# Fitting an antibody to a bacterial hemerythrin

We start with an antibody Fv, its heavy chain (HC) and light chain (LC) resting against a largely helical face of a bacterial hemerythrin.

Target: MASLVWSDDFATKVFEIDVQHKTLFTMVNELDHAMQHGKGKQFLGKLLSDLVHYTKSHFETEERFMREHGYPGYDEHKEKHDKMTRKVLDVQKEFESGNAHLTLGVMVFLQNWLTEHILKTDLRFGQFLGRKDSPRQAAAG

Starting design: VH: QVQLQQSGTELVMPGASVKMSCKASGYTSTSDYIHWVKQRPGQGLEWIGSILFGSGVTSHNEKFKGKATLTVDESSSTAYMQLSSLTSEDSAVYFCSRRSPREPGMRYWGQGTSVTVSS VL: DIVLTQSPAILSVSPGERVSFSCRASQNVNKFLHWYQQRTNESPRLIIKYATTLESGIPSRFSGSGSGTDFTLSINSVESEDIADYYCQQGLSAPLTFGGGTKLELK

Predicted structure:
Amino acid sequence: MASLVWSDDFATKVFEIDVQHKTLFTMVNELDHAMQHGKGKQFLGKLLSDLVHYTKSHFETEERFMREHGYPGYDEHKEKHDKMTRKVLDVQKEFESGNAHLTLGVMVFLQNWLTEHILKTDLRFGQFLGRKDSPRQAAAG
Amino acid sequence: QVQLQQSGTELVMPGASVKMSCKASGYTSTSDYIHWVKQRPGQGLEWIGSILFGSGVTSHNEKFKGKATLTVDESSSTAYMQLSSLTSEDSAVYFCSRRSPREPGMRYWGQGTSVTVSS
Amino acid sequence: DIVLTQSPAILSVSPGERVSFSCRASQNVNKFLHWYQQRTNESPRLIIKYATTLESGIPSRFSGSGSGTDFTLSINSVESEDIADYYCQQGLSAPLTFGGGTKLELK
């Protein structure tokens, strides 16, 4: 069983983001479980659609926080979000049209992208928000 | 207009369990958080944990893991909290609060459920 | 855990006075700091969200300022209905935490 298991290593320490990451883990695990137990196309399609919708909503939340708090890495982070959004939409379209099946390889890709994105990029944003010293106004200097 | 109605006062024996409810009316969203907050007599506020209304995903204050169990029933728009192995330290008013993920802060509060653990 | 330290524990003021409540966080919480009013035997009531934003329906005499670790709630002219306990709360990191509260009373 290649289930995602939450641990404190994934914690950005931003409550909103961490709850949403846990929700994404649950949704990916549910889709993987349904695929491994041979659920029908209609059921898998619903789970995939829910995952795609939630992923977009989650990215919008992170991007809003980044803009509201002046995160210097916003543009790079958004570009990664946009690329992943396009990829999951492509997976959904191919699945719904019957051109592709949900495979173990697709599920491994989703799991790896999610965990690596959190560990390599989202944690950095969390550290920015939680810094002890507040960003100073640009000083004459 | 969101209203949260909590279940009534509980007088219980040490070692027992109690399950209280928090029913939402007016507006229900699967993305909303239900937070639970403890207030002992004459003391401040302590966050117990939260649960997402639709998915059931929880976040707990470590102090309350094993003590408090959070659940939701989406069809009845009701969140539940069960407290187990009650002691006098659990005598308190317990509030539920509901919050949309897009709105910061605990905006909507129930009236509180008073729990008294008698000796 | 992020500790929120409120001071003073009690504020005694006359009606019409300006009053300020202090909340200091043990770690940077950016603007994820909220203020609540709780009158005797009532539920808490959100008054300031996100450090500075006044909640709908709250009188304009209330205001909030600060970011990072130091936050202030102010009432520019205290009225008798403002007698309550006031709590700050950080919403950035679990466990979510409240300050110990400041009691506002009239002289």

Numbering runs sequentially along each chain, not by an antibody scheme, and residues without HC or LC belong to the target. All the structures and binding effects we discuss are computed, not measured.

HC His35, HC Trp47 and LC Leu96 gather around Phe15. Next door, Glu16 forms a salt bridge with HC Arg99 and a hydrogen bond with HC Tyr33, while LC Phe32 lies against Phe65, His69 and Leu129. Each round alters the best design so far, which we call the template.

## 1. HC L52V

HC Leu52, in CDR-H2, rests against Val19, and we shorten it to valine. The modelled interface improves, and this becomes the template.

Valine only grazes Val19 and Thr23. HC Arg102 no longer sits near the like-charged Arg64, which may help, although LC Asn30 loses its hydrogen bond to His69.

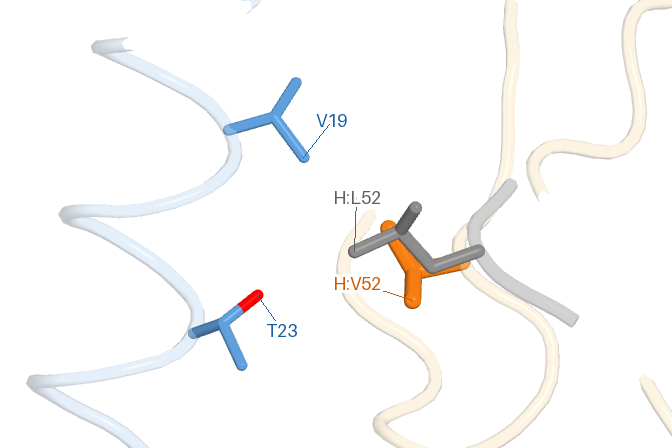
HC L52V beside Val19 and Thr23, with the old side chain gray, the new one orange and target residues blue. Only one of the repeated predictions is pictured each time, with dashes for its possible hydrogen bonds; the description keeps to bonds found in a majority of the models.

## 2. HC G54I

In the same loop, HC Gly54 has no lasting contact with the target. With isoleucine there, the predicted effect is strongly positive, and we keep the swap.

The new side chain meets Asp50 and Tyr54, probably burying surface that glycine leaves uncovered. HC Ser31 also reaches Tyr54, and hydrogen bonds form from HC Tyr33 to Gln20 and from HC Ser55 to Thr23.

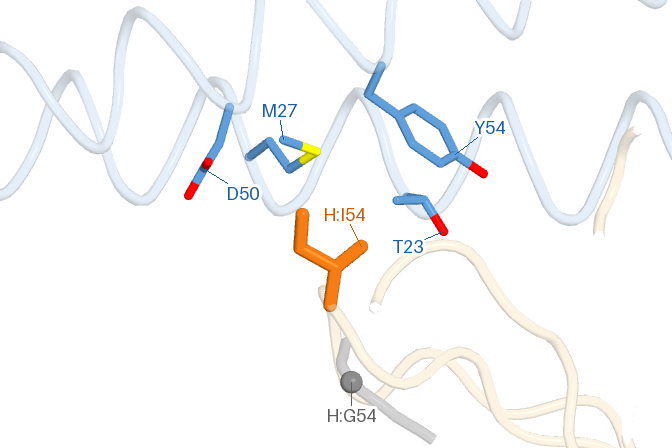
HC G54I with Thr23, Met27, Asp50 and Tyr54.

## 3. LC S93Q

LC Ser93, in CDR-L3, just brushes Lys13 and Phe15. Glutamine leaves the modelled interface essentially unchanged, so serine stays.

The longer side chain skims the same residues, apparently finding no use for its extra reach.

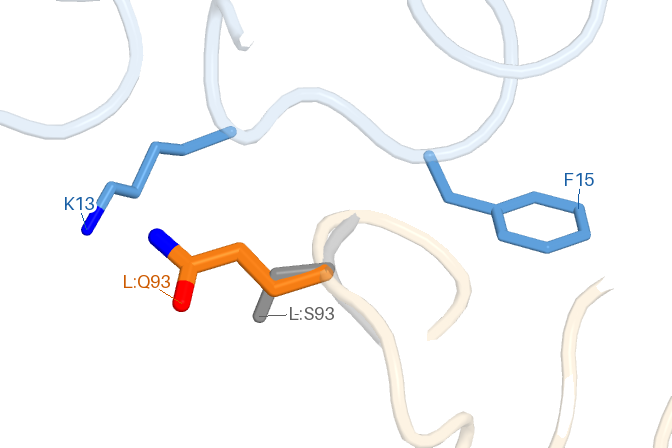
LC S93Q near Lys13 and Phe15.

## 4. HC P101Y

Now we put tyrosine in place of HC Pro101, whose backbone hydrogen-bonds to Arg64 from CDR-H3. The modelled interface deteriorates, and the template stands.

Tyrosine touches Ser57 and adds a backbone hydrogen bond to Thr61, but HC Tyr33 loses its hold on the Glu16 side chain, bonding to the backbone instead. A large ring may disturb a fit that compact, rigid proline supports.

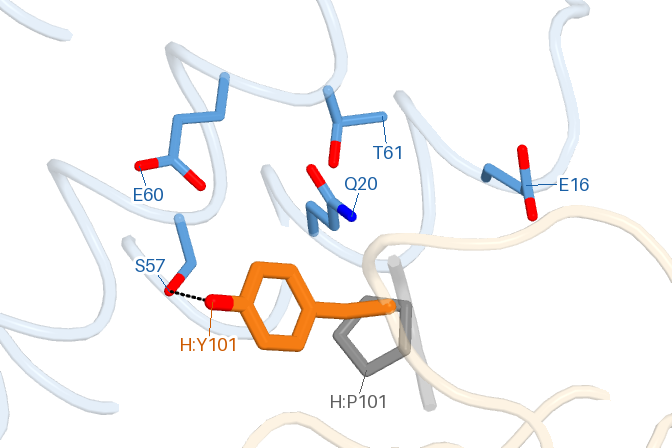
HC P101Y among Glu16, Gln20, Ser57, Glu60 and Thr61.

## 5. HC R99D

This swap reverses the charge of HC Arg99, the CDR-H3 salt-bridge partner of Glu16. The predicted effect is strongly negative, and we discard it.

Aspartate makes only glancing contact with Phe15, the binder shifts, and HC Tyr33 comes away from Glu16 and Val19. The likely cause is repulsion from an acid placed near Glu16.

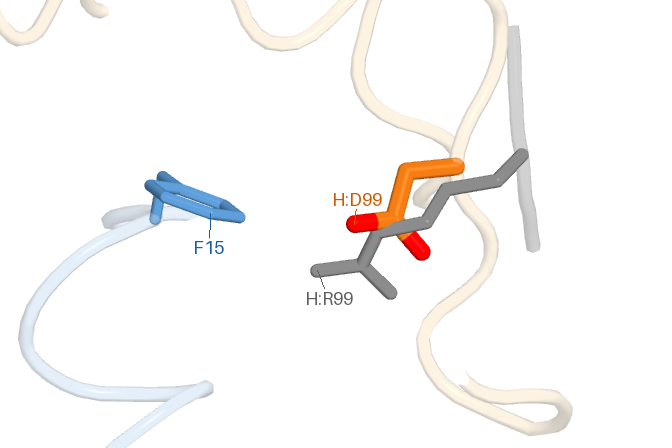
HC R99D near Phe15, with the old binder laid onto the new pose.

## 6. HC S59Y, HC P101H and LC Y50N

HC Ser59 lightly touches Phe15, Val19 and Lys22; HC Pro101 bonds to Arg64; and LC Tyr50, in CDR-L2, leans on Glu68. When all three change, the modelled interface deteriorates, so none is kept.

HC Tyr59 fits more closely against serine's neighbours, but LC Asn50 hardly reaches Glu68. HC His101 meets Ser57 without the Arg64 bond, and HC Tyr33 loses its bond to Glu16. The ring at HC 101 recalls round 4, though we cannot single it out.

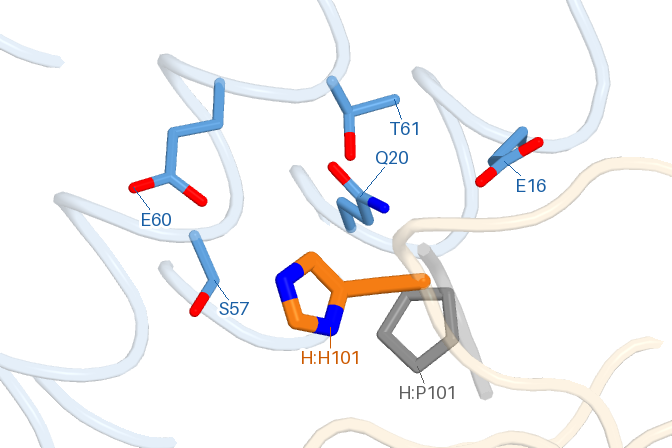
HC P101H, one of this round's swaps, with Glu16, Gln20, Ser57, Glu60 and Thr61.

## 7. LC L92K

LC Leu92, in CDR-L3, lies against Val14 and shares a backbone hydrogen bond with Phe15. Lysine has a positive predicted effect and joins the template.

Both contacts survive, as lysine's long hydrocarbon stem can stand in for leucine. The gain may arise nearby: LC Asn28 now bonds to the backbones of Leu129 and Gly130, and HC Ser59 settles against Phe15. The hydrogen bonds to Gln20 and Arg64 lapse, however.

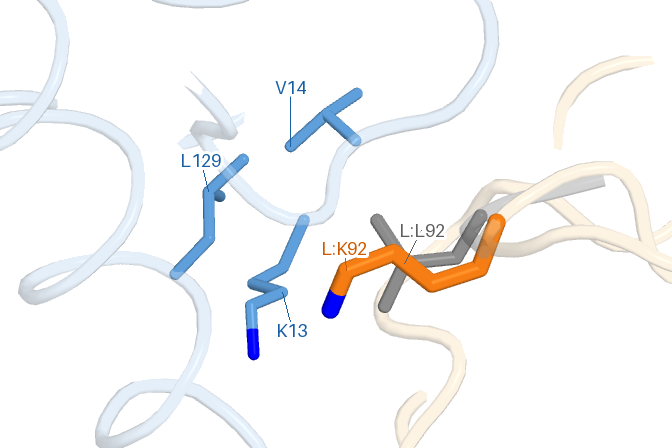
LC L92K alongside Lys13, Val14 and Leu129.

## 8. LC N30F

In CDR-L1, LC Asn30 nestles against His69 and Leu129 and hydrogen-bonds to the backbones of Leu129 and Lys132. With phenylalanine, the modelled interface deteriorates sharply, and we drop the swap.

The ring touches His69, Leu129, Lys132 and Asp133, and LC Lys31 gains a salt bridge to Glu68. But asparagine's bonds vanish, along with those from LC Asn28 to Leu129 and Gly130 and from LC Lys31 to His69. The bulk probably pushes this loop out of place.

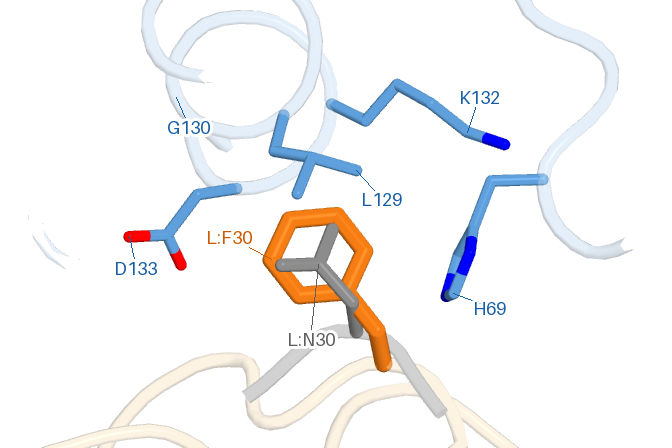
LC N30F with His69, Leu129, Gly130, Lys132 and Asp133.

## 9. HC Y33F

HC Tyr33, in CDR-H1, covers Glu16 and Val19 and hydrogen-bonds to Glu16. Removing its hydroxyl is neutral in the prediction, and tyrosine stays.

Phenylalanine still covers both residues and touches Gln20 too. The hydrogen bond seems dispensable, so its loss alone is unlikely to explain rounds 4 and 6.

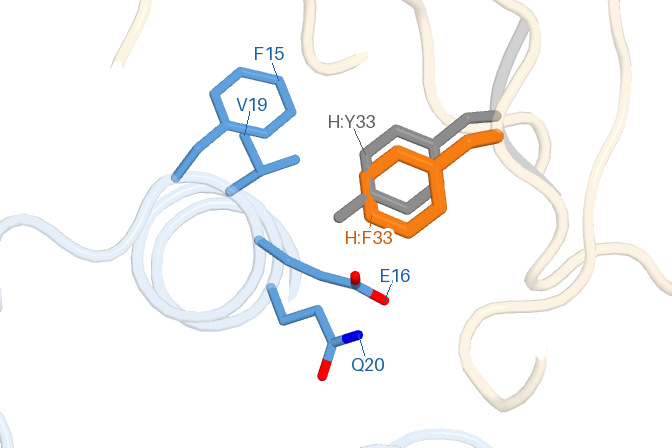
HC Y33F beside Phe15, Glu16, Val19 and Gln20.

## 10. HC S50I, HC S59Y and LC N30S

In CDR-H2, HC Ser50 grazes Phe15 and HC Ser59 rests on it, while LC Asn30 holds its place by His69, Leu129 and Lys132. The combined predicted effect of these swaps is negative, and we keep the template.

HC Ile50 presses against Phe15, as does HC Tyr59, which also meets Val19 and bonds to Lys22. LC Ser30 loses asparagine's hydrogen bonds and retains only faint contacts. Either crowding around Phe15 or a looser CDR-L1 could be responsible.

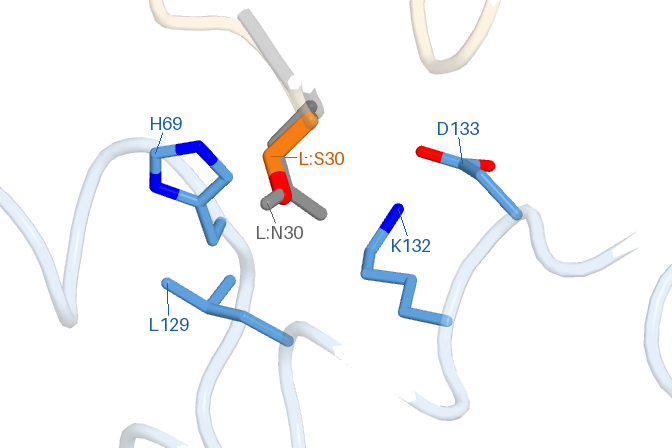
LC N30S, one of this round's swaps, near His69, Leu129, Lys132 and Asp133.

## 11. HC E103Q

HC Glu103, in CDR-H3, forms a salt bridge with Arg64, and glutamine removes its charge. The modelled interface holds level, leaving the template as it is.

Glutamine finds no stable partner. Perhaps the bridge is exposed to water, where such pairs often contribute little.

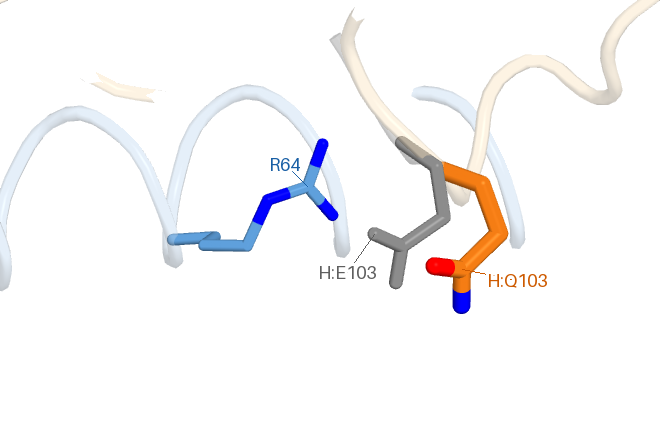
HC E103Q near Arg64.

## 12. HC R99V

We return to HC Arg99 and its bridge to Glu16, this time with valine. The predicted effect is negligible, and arginine remains.

Valine makes no persistent target contact, while LC Tyr50 picks up a hydrogen bond to Glu16, possibly compensating. This suggests that the trouble in round 5 is the added acid more than the missing bridge.

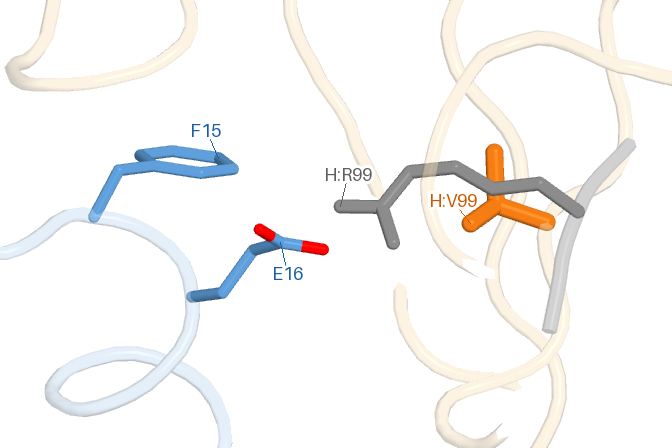
HC R99V with Phe15 and Glu16.

## 13. HC S31F, HC S50V and LC N30P

HC Ser31, in CDR-H1, touches Tyr54; HC Ser50 skims Phe15; and LC Asn30 lies against His69 and Leu129 with its bonds to the target backbone. Under these swaps the modelled interface improves, and all three are carried forward.

HC Phe31 spreads over His53, Tyr54 and Ser57, and HC Val50 closes against Phe15. LC Pro30 gives up the hydrogen bonds but stays snug against His69 and Leu129. Bonds to Gln20 and Arg64 return, and LC Lys92 bonds to the Lys13 backbone. Added nonpolar contact is a plausible explanation, but no single swap can take the credit.

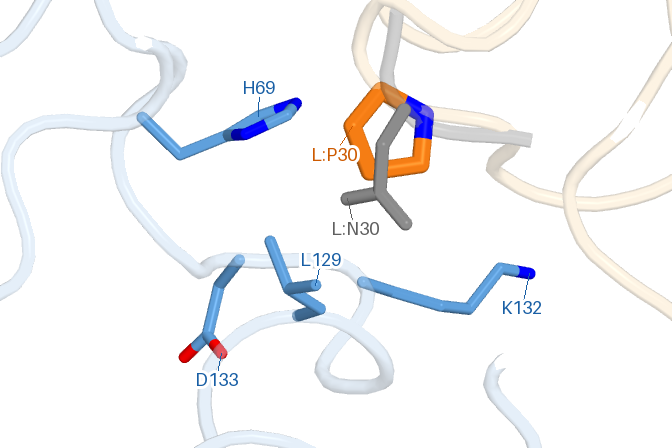
LC N30P, one of this round's swaps, with His69, Leu129, Lys132 and Asp133.

## 14. LC L96I

LC Leu96, in CDR-L3, is part of the wall around Phe15. Isoleucine makes no real difference to the modelled interface, so we retain leucine.

The Phe15 contact persists, suggesting that either branching pattern serves.

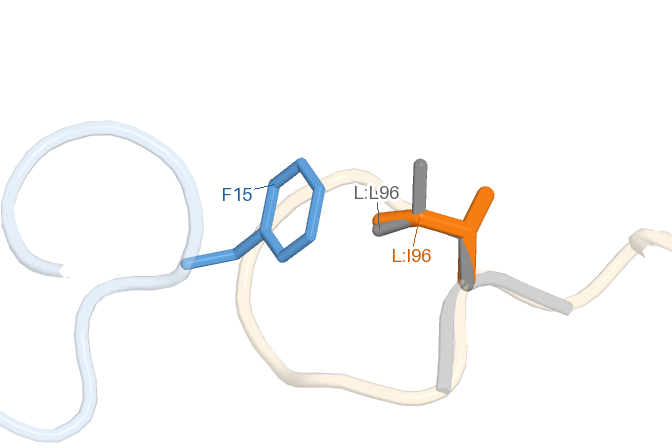
LC L96I against Phe15.

## 15. LC Y50D

LC Tyr50 lies across Phe65 and Glu68, and we exchange it for aspartate. The predicted effect is neutral, and the template is unchanged.

Aspartate gains a salt bridge to Arg64, but it gives up the ring's contacts and sits near the like-charged Glu68. These changes may roughly cancel.

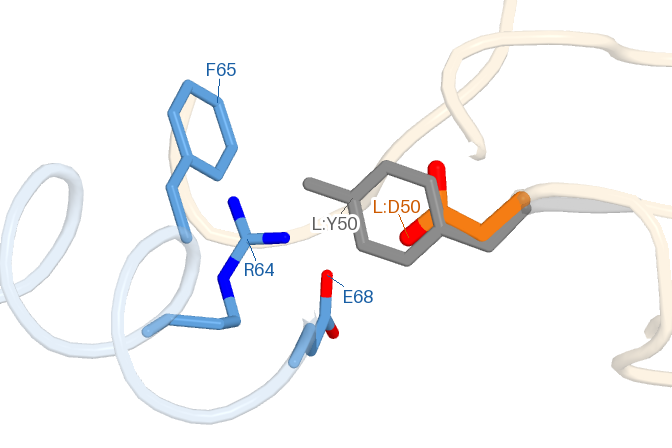
LC Y50D among Arg64, Phe65 and Glu68.

## What this target wants

The best design comes from round 13 and carries HC S31F, S50V, L52V and G54I with LC N30P and L92K. Its modelled interface is confidently predicted and much improved over the start.

Final design: VH: QVQLQQSGTELVMPGASVKMSCKASGYTSTFDYIHWVKQRPGQGLEWIGVIVFISGVTSHNEKFKGKATLTVDESSSTAYMQLSSLTSEDSAVYFCSRRSPREPGMRYWGQGTSVTVSS VL: DIVLTQSPAILSVSPGERVSFSCRASQNVPKFLHWYQQRTNESPRLIIKYATTLESGIPSRFSGSGSGTDFTLSINSVESEDIADYYCQQGKSAPLTFGGGTKLELK

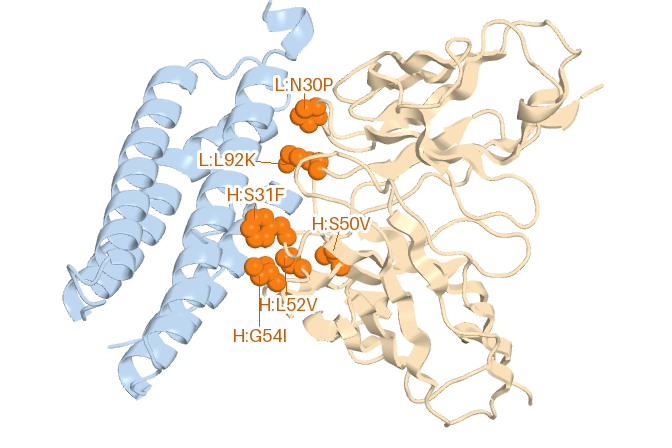
The whole final complex, with the target pale blue, the binder pale orange and side chains that differ from the start as orange spheres.

The predictions favor enclosing Phe15 with HC His35, HC Trp47 and aliphatic side chains at HC 50 and LC 96. They also favor hydrophobic cover around Tyr54, most clearly from isoleucine at HC 54, with phenylalanine at HC 31 supported only in combination. Valine suits HC 52, and lysine suits LC 92 beside Val14.

Near Glu16, either tyrosine or phenylalanine serves at HC 33, and HC 99 can be basic or neutral, but an acid there should be avoided. Against His69 and Leu129, the predictions favor LC Phe32 accompanied by a compact residue at LC 30, such as proline or asparagine. Bulky rings fare poorly at LC 30 and HC 101, and individual salt bridges appear to matter less than a close, uncrowded fit.